# Swaps in a nanobody against an ArsR/SmtB family transcription factor

The target is an ArsR/SmtB family transcription factor from Alphaproteobacteria.

Target sequence: MSIEDQYDALFKALGHRVRRRLLDLLRSGPQTTGHLCEAMHELDRCTVMQHLRVLERAGLVVVERRGRERWNHFDALPIHDLLYRAVAN

Starting nanobody, numbered sequentially along the chain: QVQLQESGGGLVQAGGSLRLSCAASGRTDGILATGWFRQAPGKEREFVATVLAGGDSTVYADFVKGRFTLSRDNAKNMVYLQMNSLKPEDTAVYYCGALRVDEDGDYGTVGIYWGQGTQVTVSS

Computed backbone of the complex, before any changes:
Amino acid sequence: MSIEDQYDALFKALGHRVRRRLLDLLRSGPQTTGHLCEAMHELDRCTVMQHLRVLERAGLVVVERRGRERWNHFDALPIHDLLYRAVAN
Amino acid sequence: QVQLQESGGGLVQAGGSLRLSCAASGRTDGILATGWFRQAPGKEREFVATVLAGGDSTVYADFVKGRFTLSRDNAKNMVYLQMNSLKPEDTAVYYCGALRVDEDGDYGTVGIYWGQGTQVTVSS
Repeated sequence: MSIEDQYDALFKALGHRVRRRLLDLLRSGPQTTGHLCEAMHELDRCTVMQHLRVLERAGLVVVERRGRERWNHFDALPIHDLLYRAVAN
Repeated sequence: QVQLQESGGGLVQAGGSLRLSCAASGRTDGILATGWFRQAPGKEREFVATVLAGGDSTVYADFVKGRFTLSRDNAKNMVYLQMNSLKPEDTAVYYCGALRVDEDGDYGTVGIYWGQGTQVTVSS
């Protein structure tokens, strides 16, 4: 994967309002996939999980397994890095 | 369209302090992150500090070493950089930059926006 492919993945991940709302829910701390699905009640579970997968692949969500639960952690570093890279030309 | 305007630059003696302000106007909804960057003569622009719009995550460049503090006032669309213990090496034009999404329905275009810069000069 090229660095430009990673950069494009971050822009695409941030370019959808559902994914930004999921990140907003995670700002205050880790949340289970179940809790995120409940908070996004207008969407089915499969759709929420697809958005979480996109965020995970972009490095914005890190998943921790605690027993049967998936705990989703927001990792803000790629957003900082994106703004950082913008100065490099 | 978002517009960024820096202020607070000036001339200060080594060891002194300045407070830079970045005012965002226009389309300020959708700002994801804001930051300060600087460019000294003959050098490339470099990262100083960035903060997410929620205020929950802030990153500083290593050279800051606790001398600068980034803060924000979302109600006023303001981001501040408090610069203490200034050194001649901090002399540069300081720029405010923002990462913003321009939303149209469920999808949006993410872009980077820059202010005009404010000169900081630290004399020995």

Every structure and binding outcome here comes from computational prediction rather than measurement.

## Mutant 1: L32->A

The binder's L32, in CDR1, rests against target L14. Is L32->A affinity-enhancing, affinity-reducing or affinity-neutral?

It is predicted to be strongly affinity-reducing, so the starting design remains the running best. The mutant cannot be placed reliably on the target. Alanine is probably too short to keep the hydrophobic contact between the leucines.

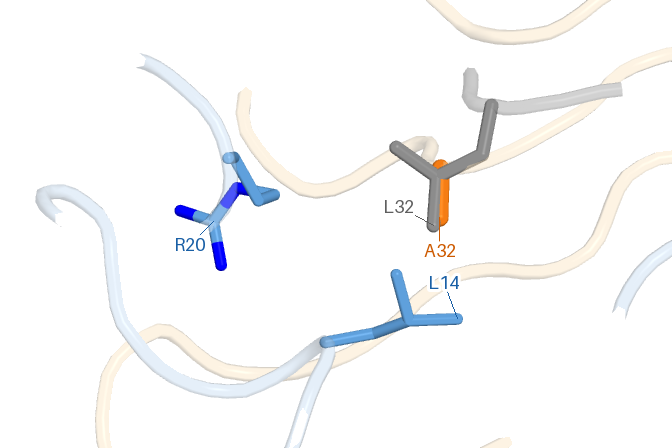
L32->A near target L14 and R20, with the old side chain in gray, the new one in orange and target residues in blue. Each close-up shows one of several predicted models, with close polar atoms joined by dashes; the discussion ignores those that don't recur across predictions.

## Mutant 2: T50->S

In CDR2, the binder's T50 hydrogen-bonds to target H80 and leans on target L83. Does T50->S make this a weaker binder?

Not weaker; it is predicted to be stronger, in fact, and the swap is carried forward. S50 keeps the hydrogen bond but gives up the packing against L83. Serine is threonine without the methyl group, so its hydroxyl may settle more easily beside the histidine.

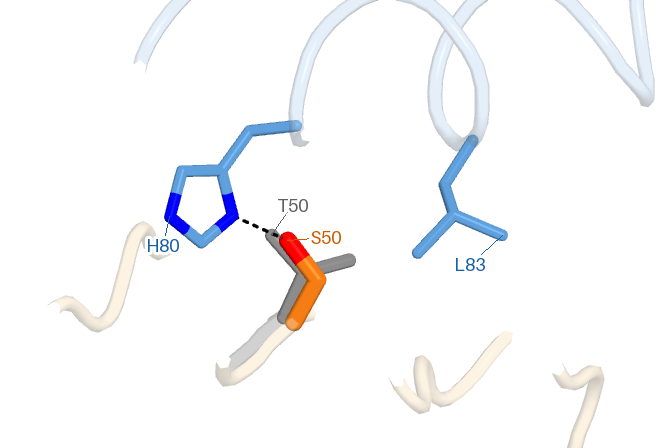
T50->S beside target H80 and L83.

## Mutant 3: G105->S

The binder's G105, in CDR3, only grazes target R17. What verdict would you give G105->S for binding?

Neutral; predicted binding is about flat, and the running best keeps glycine. Serine's contact with R17 is just as faint, which suggests that a small polar side chain has little to gain or disturb in this design.

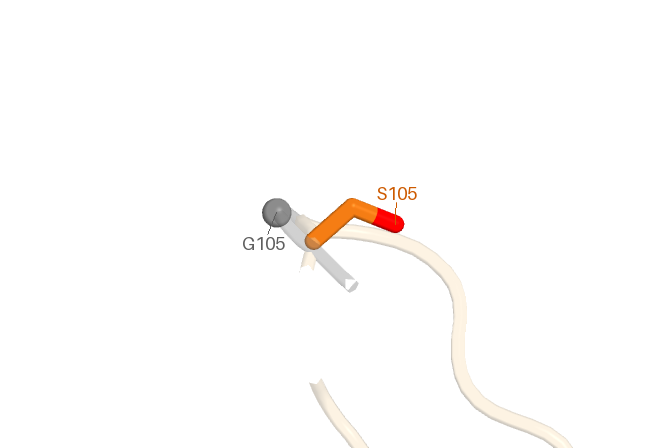
G105->S, with no target residue near enough to be drawn.

## Mutant 4: V101->W and E103->Y

The binder's V101 and E103, in CDR3, both lie against target R20, and E103 also forms a salt bridge with it. Is binding preserved with V101->W and E103->Y together?

No, predicted binding is greatly reduced, and neither swap is kept. No dependable bound arrangement emerges. Two large aromatic side chains may crowd R20, and tyrosine cannot replace glutamate's charge, but the loss cannot be assigned to either swap alone.

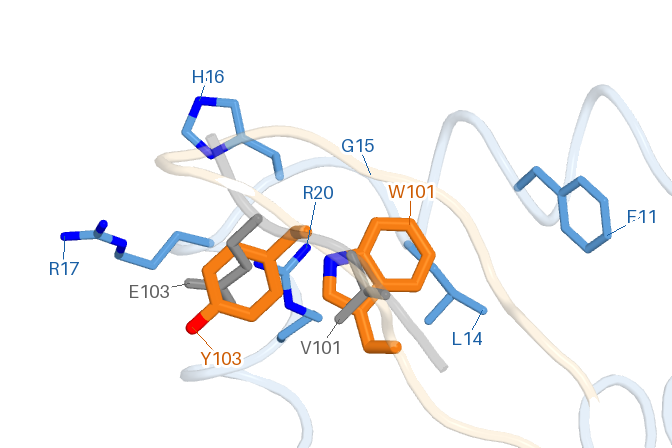
V101->W and E103->Y with target F11, L14, G15, H16, R17 and R20.

## Mutant 5: S50->A

The binder's S50 makes the CDR2 hydrogen bond to target H80 that threonine made before it. What would you expect from S50->A?

Expect much weaker binding; serine stays. The predicted complex is too uncertain to show contacts. Alanine differs from serine only in lacking the hydroxyl, and both serine and threonine bond to H80, so that group is probably what this position needs.

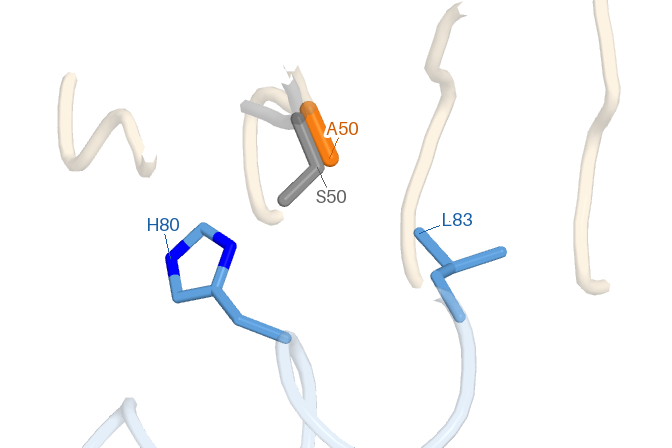
S50->A, laid onto the earlier design's pose, with target H80 and L83.

## Mutant 6: V110->P

In CDR3, the binder's V110 sits against target F11 and L14. Would the V110->P mutant outcompete the running best?

Plausibly not; they look evenly matched in the prediction, and valine is retained. Proline keeps these contacts and also reaches target G15. Its compact nonpolar ring seems to cover the hydrophobic patch about as well as valine, with no evident benefit from the extra contact.

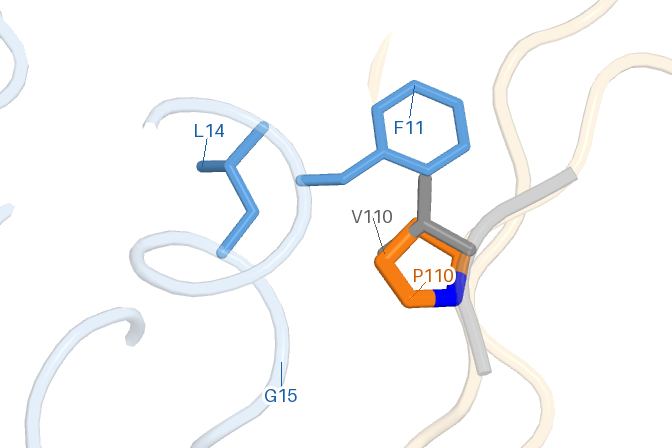
V110->P with target F11, L14 and G15.

## Mutant 7: E103->D and V110->I

The binder's E103 packs and pairs its charge with target R20, while its V110 covers target F11 and L14. Would you categorise E103->D with V110->I as enhancing, reducing or neutral for affinity?

The pair is computed to be roughly affinity-neutral and is not carried forward. The shorter D103 keeps the salt bridge but loses the packing, and I110 touches the same residues as valine. Both swaps preserve the local chemistry, which may explain the tie, though opposing effects could also cancel.

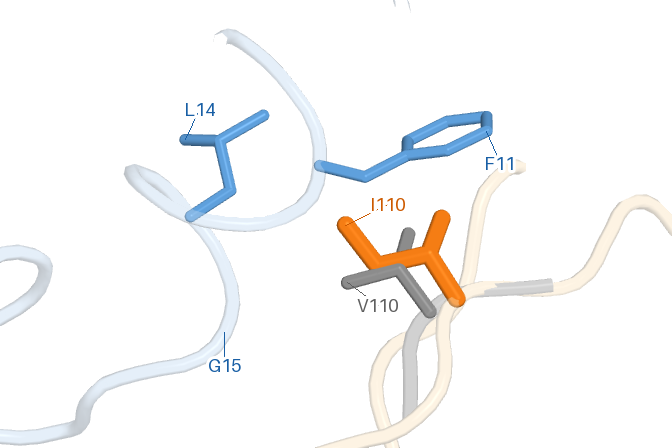
V110->I with target F11, L14 and G15.

## Mutant 8: L52->G

The binder's L52, in CDR2, nestles among target F74, A76, I79 and H80. Might L52->G make the nanobody a weaker binder?

Not weaker, just about equivalent as modelled, and leucine stays. Glycine retains only a faint contact with H80. Elsewhere, binder I112 gains packing against target L83, while binder V110 leaves target L14 and binder W114 leaves target A86. The contacts do not explain why losing so much packing costs so little.

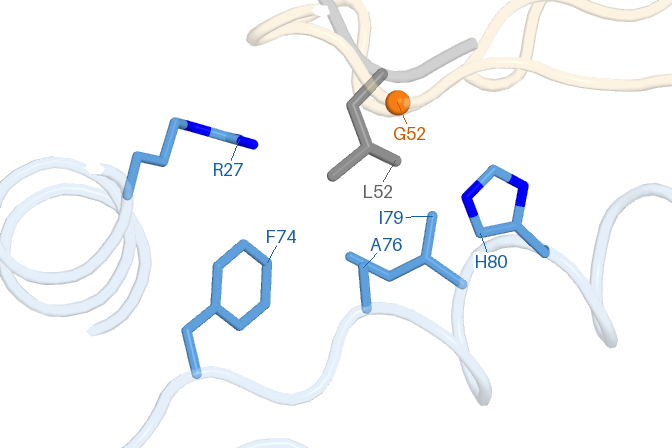
L52->G with target R27, F74, A76, I79 and H80.

## Mutant 9: T58->Y and L99->E

The binder's T58, in CDR2, brushes target H80, and its L99, in CDR3, rests on target L82. What is your verdict on T58->Y combined with L99->E?

Unfavourable; predicted binding goes down, and both swaps are dropped. Y58 still hardly meets H80. E99 lies against target I79, L82 and L83 and hydrogen-bonds to the L83 backbone, while binder D56 loses its salt bridge to target R27. Burying a carboxylate among hydrophobic helix residues may cost more than the new contacts repay, although neither swap is tested alone.

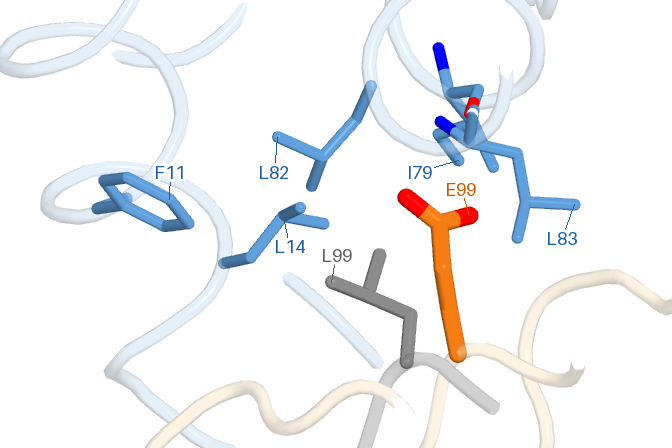
L99->E with target F11, L14, I79, L82 and L83.

## Mutant 10: G97->F

At the base of CDR3, the binder's G97 makes only slight contact with target L83. Is binding preserved in the G97->F mutant?

No, it is predicted to fall sharply, so glycine remains. The mutant has no trustworthy placement on the target. There is probably too little room for a phenyl ring, which could collide with the helix carrying L83 or disturb the binder's own packing.

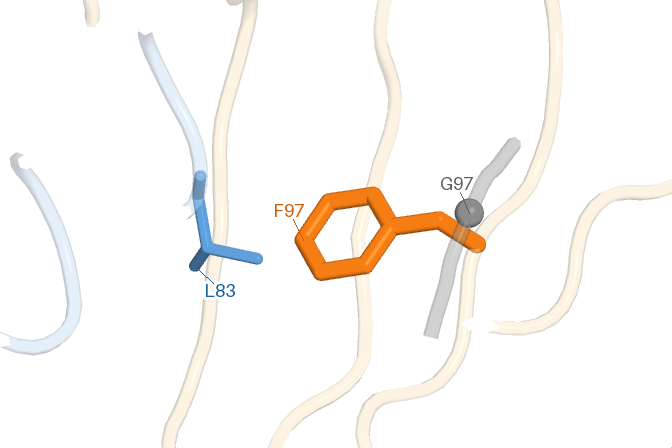
G97->F beside target L83.

## Mutant 11: L52->V

The binder's L52 still contacts target F74, A76, I79 and H80 from CDR2. What would you expect if L52->V were applied?

Expect roughly unchanged binding, with the running best staying as it is. Valine reaches the same residues. The backbone of binder A53 gains a hydrogen bond to target R27, while binder D56 loses its salt bridge to that arginine. Since glycine also ties with leucine, side-chain size seems to matter little over this range.

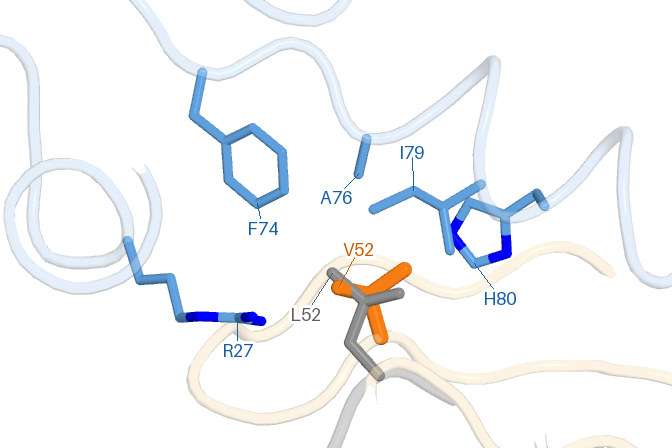
L52->V with target R27, F74, A76, I79 and H80.

## Mutant 12: V51->Q and Y107->N

The binder's V51, in CDR2, scarcely reaches target H80, and its Y107, in CDR3, lies against target H16. Would a mutant with V51->Q and Y107->N outcompete the running best?

Yes, the prediction suggests it would, and both swaps are carried forward. Q51 stays at the fringe of H80, N107 only skims target G15 and H16, and binder L52 no longer packs against H80. These thinner contacts do not account for the gain, and neither swap can be credited separately.

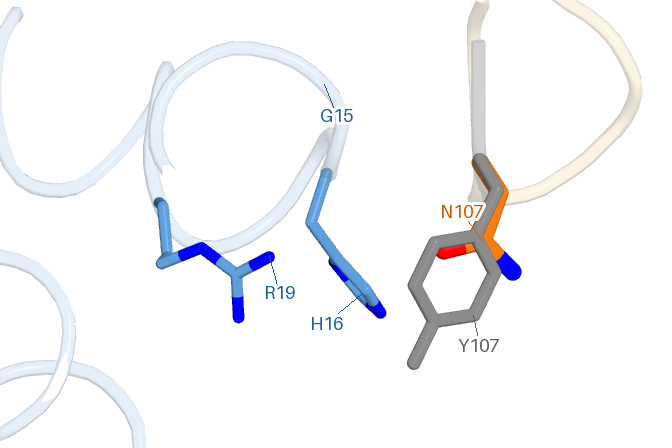
Y107->N with target G15, H16 and R19.

## Mutant 13: G105->S

In the new running best, the backbone of binder G105 hydrogen-bonds to target R17. How would you categorise G105->S in this setting: affinity-enhancing, affinity-reducing or affinity-neutral?

It is predicted to be affinity-enhancing and joins the running best. S105 has no consistent target contact. Binder N107 now settles against target H16, while binder E103 loses its salt bridges to target R17 and R20. Serine is less flexible than glycine and may favor a different CDR3 shape. The same swap is neutral in mutant 3, so its benefit appears to depend on the binder's Q51, N107 or both.

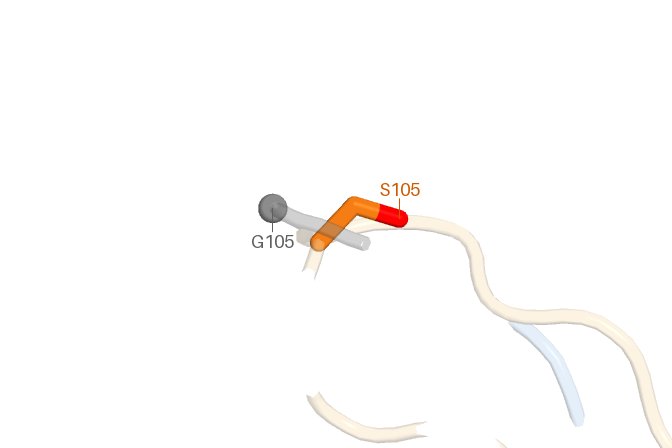
G105->S, with no target residue within drawing distance.

## Mutant 14: L32->G

The binder's L32 continues to meet target L14 from CDR1. Could you say whether L32->G weakens binding?

Yes, it gives a far weaker binder in the prediction, and leucine is kept. Glycine makes no lasting contact with the target. Binder I112 picks up target A86, and binder N107 loses its packing against target H16. With alanine also faring badly here, the likely lesson is that position 32 needs enough hydrophobic bulk to reach L14, and perhaps to support the neighboring loops.

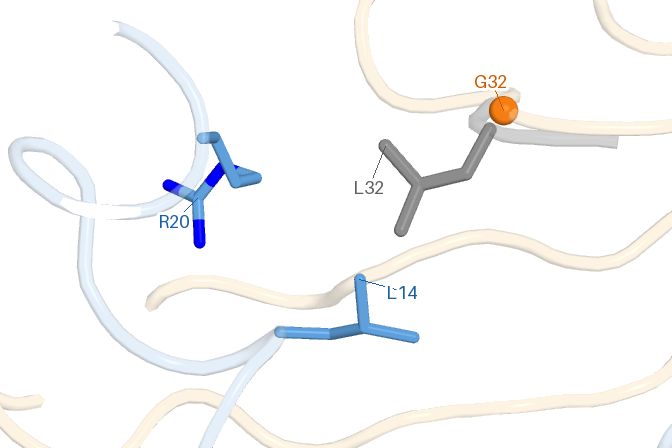
L32->G near target L14 and R20.

## Mutant 15: E103->D

The binder's E103, in CDR3, now has only a glancing contact with target R20. What verdict does E103->D earn on its own?

Unfavourable; computed binding goes down, so glutamate stays. D103 likewise hardly reaches R20. Binder D106 gains packing against target H16 but loses its backbone-to-backbone hydrogen bond with target R17, and binder N107 slips off H16. The shorter side chain may shift the loop. That cost seems to depend on context, since mutant 7 tolerates this swap in an earlier design alongside V110->I.

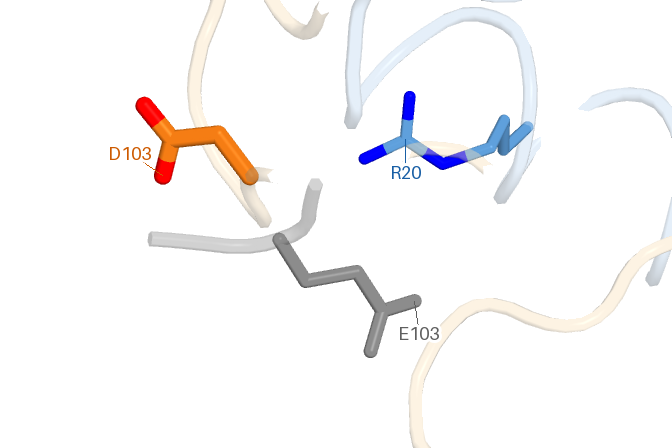
E103->D beside target R20.

## Mutant 16: G35->V

The binder's G35, in CDR1, has no regular contact with the target. Is binding preserved with G35->V?

It is predicted to be preserved and improved, and the mutant becomes the running best. V35 presses against target L83, and the binder's framework residue F47 gains contact with target V87. Valine probably fills a gap beside the hydrophobic face of this helix.

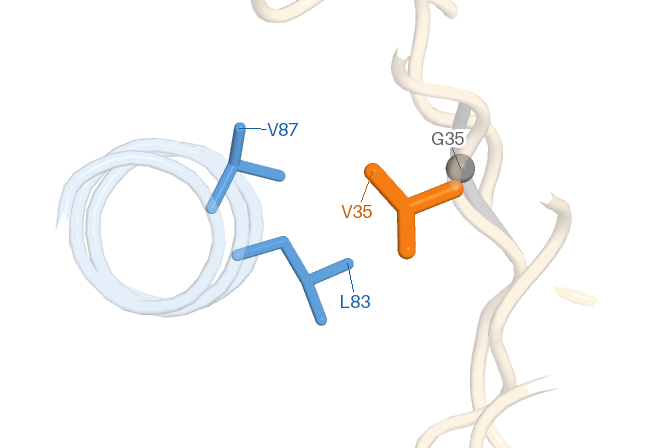
G35->V with target L83 and V87.

## The final design and what the target wants

The overall best is mutant 16, which carries G35->V, T50->S, V51->Q, G105->S and Y107->N. It is predicted to bind far better than the starting design, and its interface is modelled with confidence.

Final sequence: QVQLQESGGGLVQAGGSLRLSCAASGRTDGILATVWFRQAPGKEREFVASQLAGGDSTVYADFVKGRFTLSRDNAKNMVYLQMNSLKPEDTAVYYCGALRVDEDSDNGTVGIYWGQGTQVTVSS

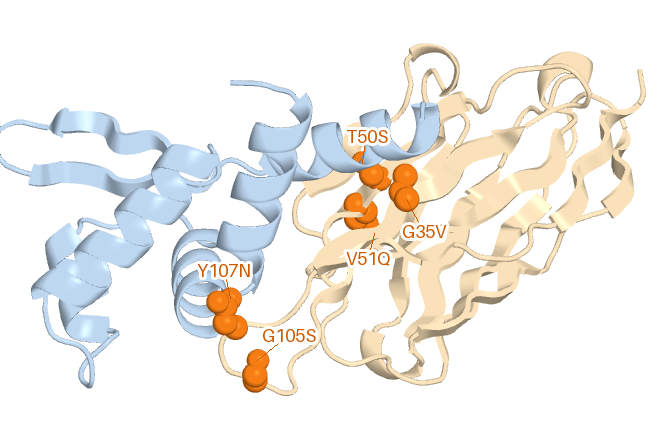
The whole final complex, with the target in pale blue, the binder in pale orange and side chains that differ from the start as orange spheres.

The predictions favor nonpolar cover for two target surfaces. At target F11 and L14, they favor leucine at binder position 32 and a compact hydrophobic residue at 110, where proline matches valine and isoleucine appears tolerated. Along the target helix from A76 to V87, the binder presents V35, F37, F47, L52, V59, L99 and W114. Valine is preferred to glycine at 35, whereas 52 accepts smaller residues despite its broad contact.

Beside target H80, the predictions favor a small hydroxyl side chain at binder position 50, with serine ahead of threonine. Binder S57 also hydrogen-bonds to H80. The target's arginines meet acidic partners in the final model: binder D56, E103 and D106 pair with target R27, R20 and R17, respectively. Salt bridges come and go between designs, however, without reliably tracking predicted binding. The backbones of binder D106 and G108 bond to those of target R17 and G15, and the favored form of this CDR3 loop has E103, S105 and N107, accompanied by Q51 in CDR2.

The predictions argue against trimming binder L32 to alanine or glycine, removing the hydroxyl at 50, putting a large ring at 97, or shortening E103 in the final loop. Less certainly, because the evidence comes from paired swaps, they also disfavor a negative charge at 99 and bulky aromatics at 101 and 103.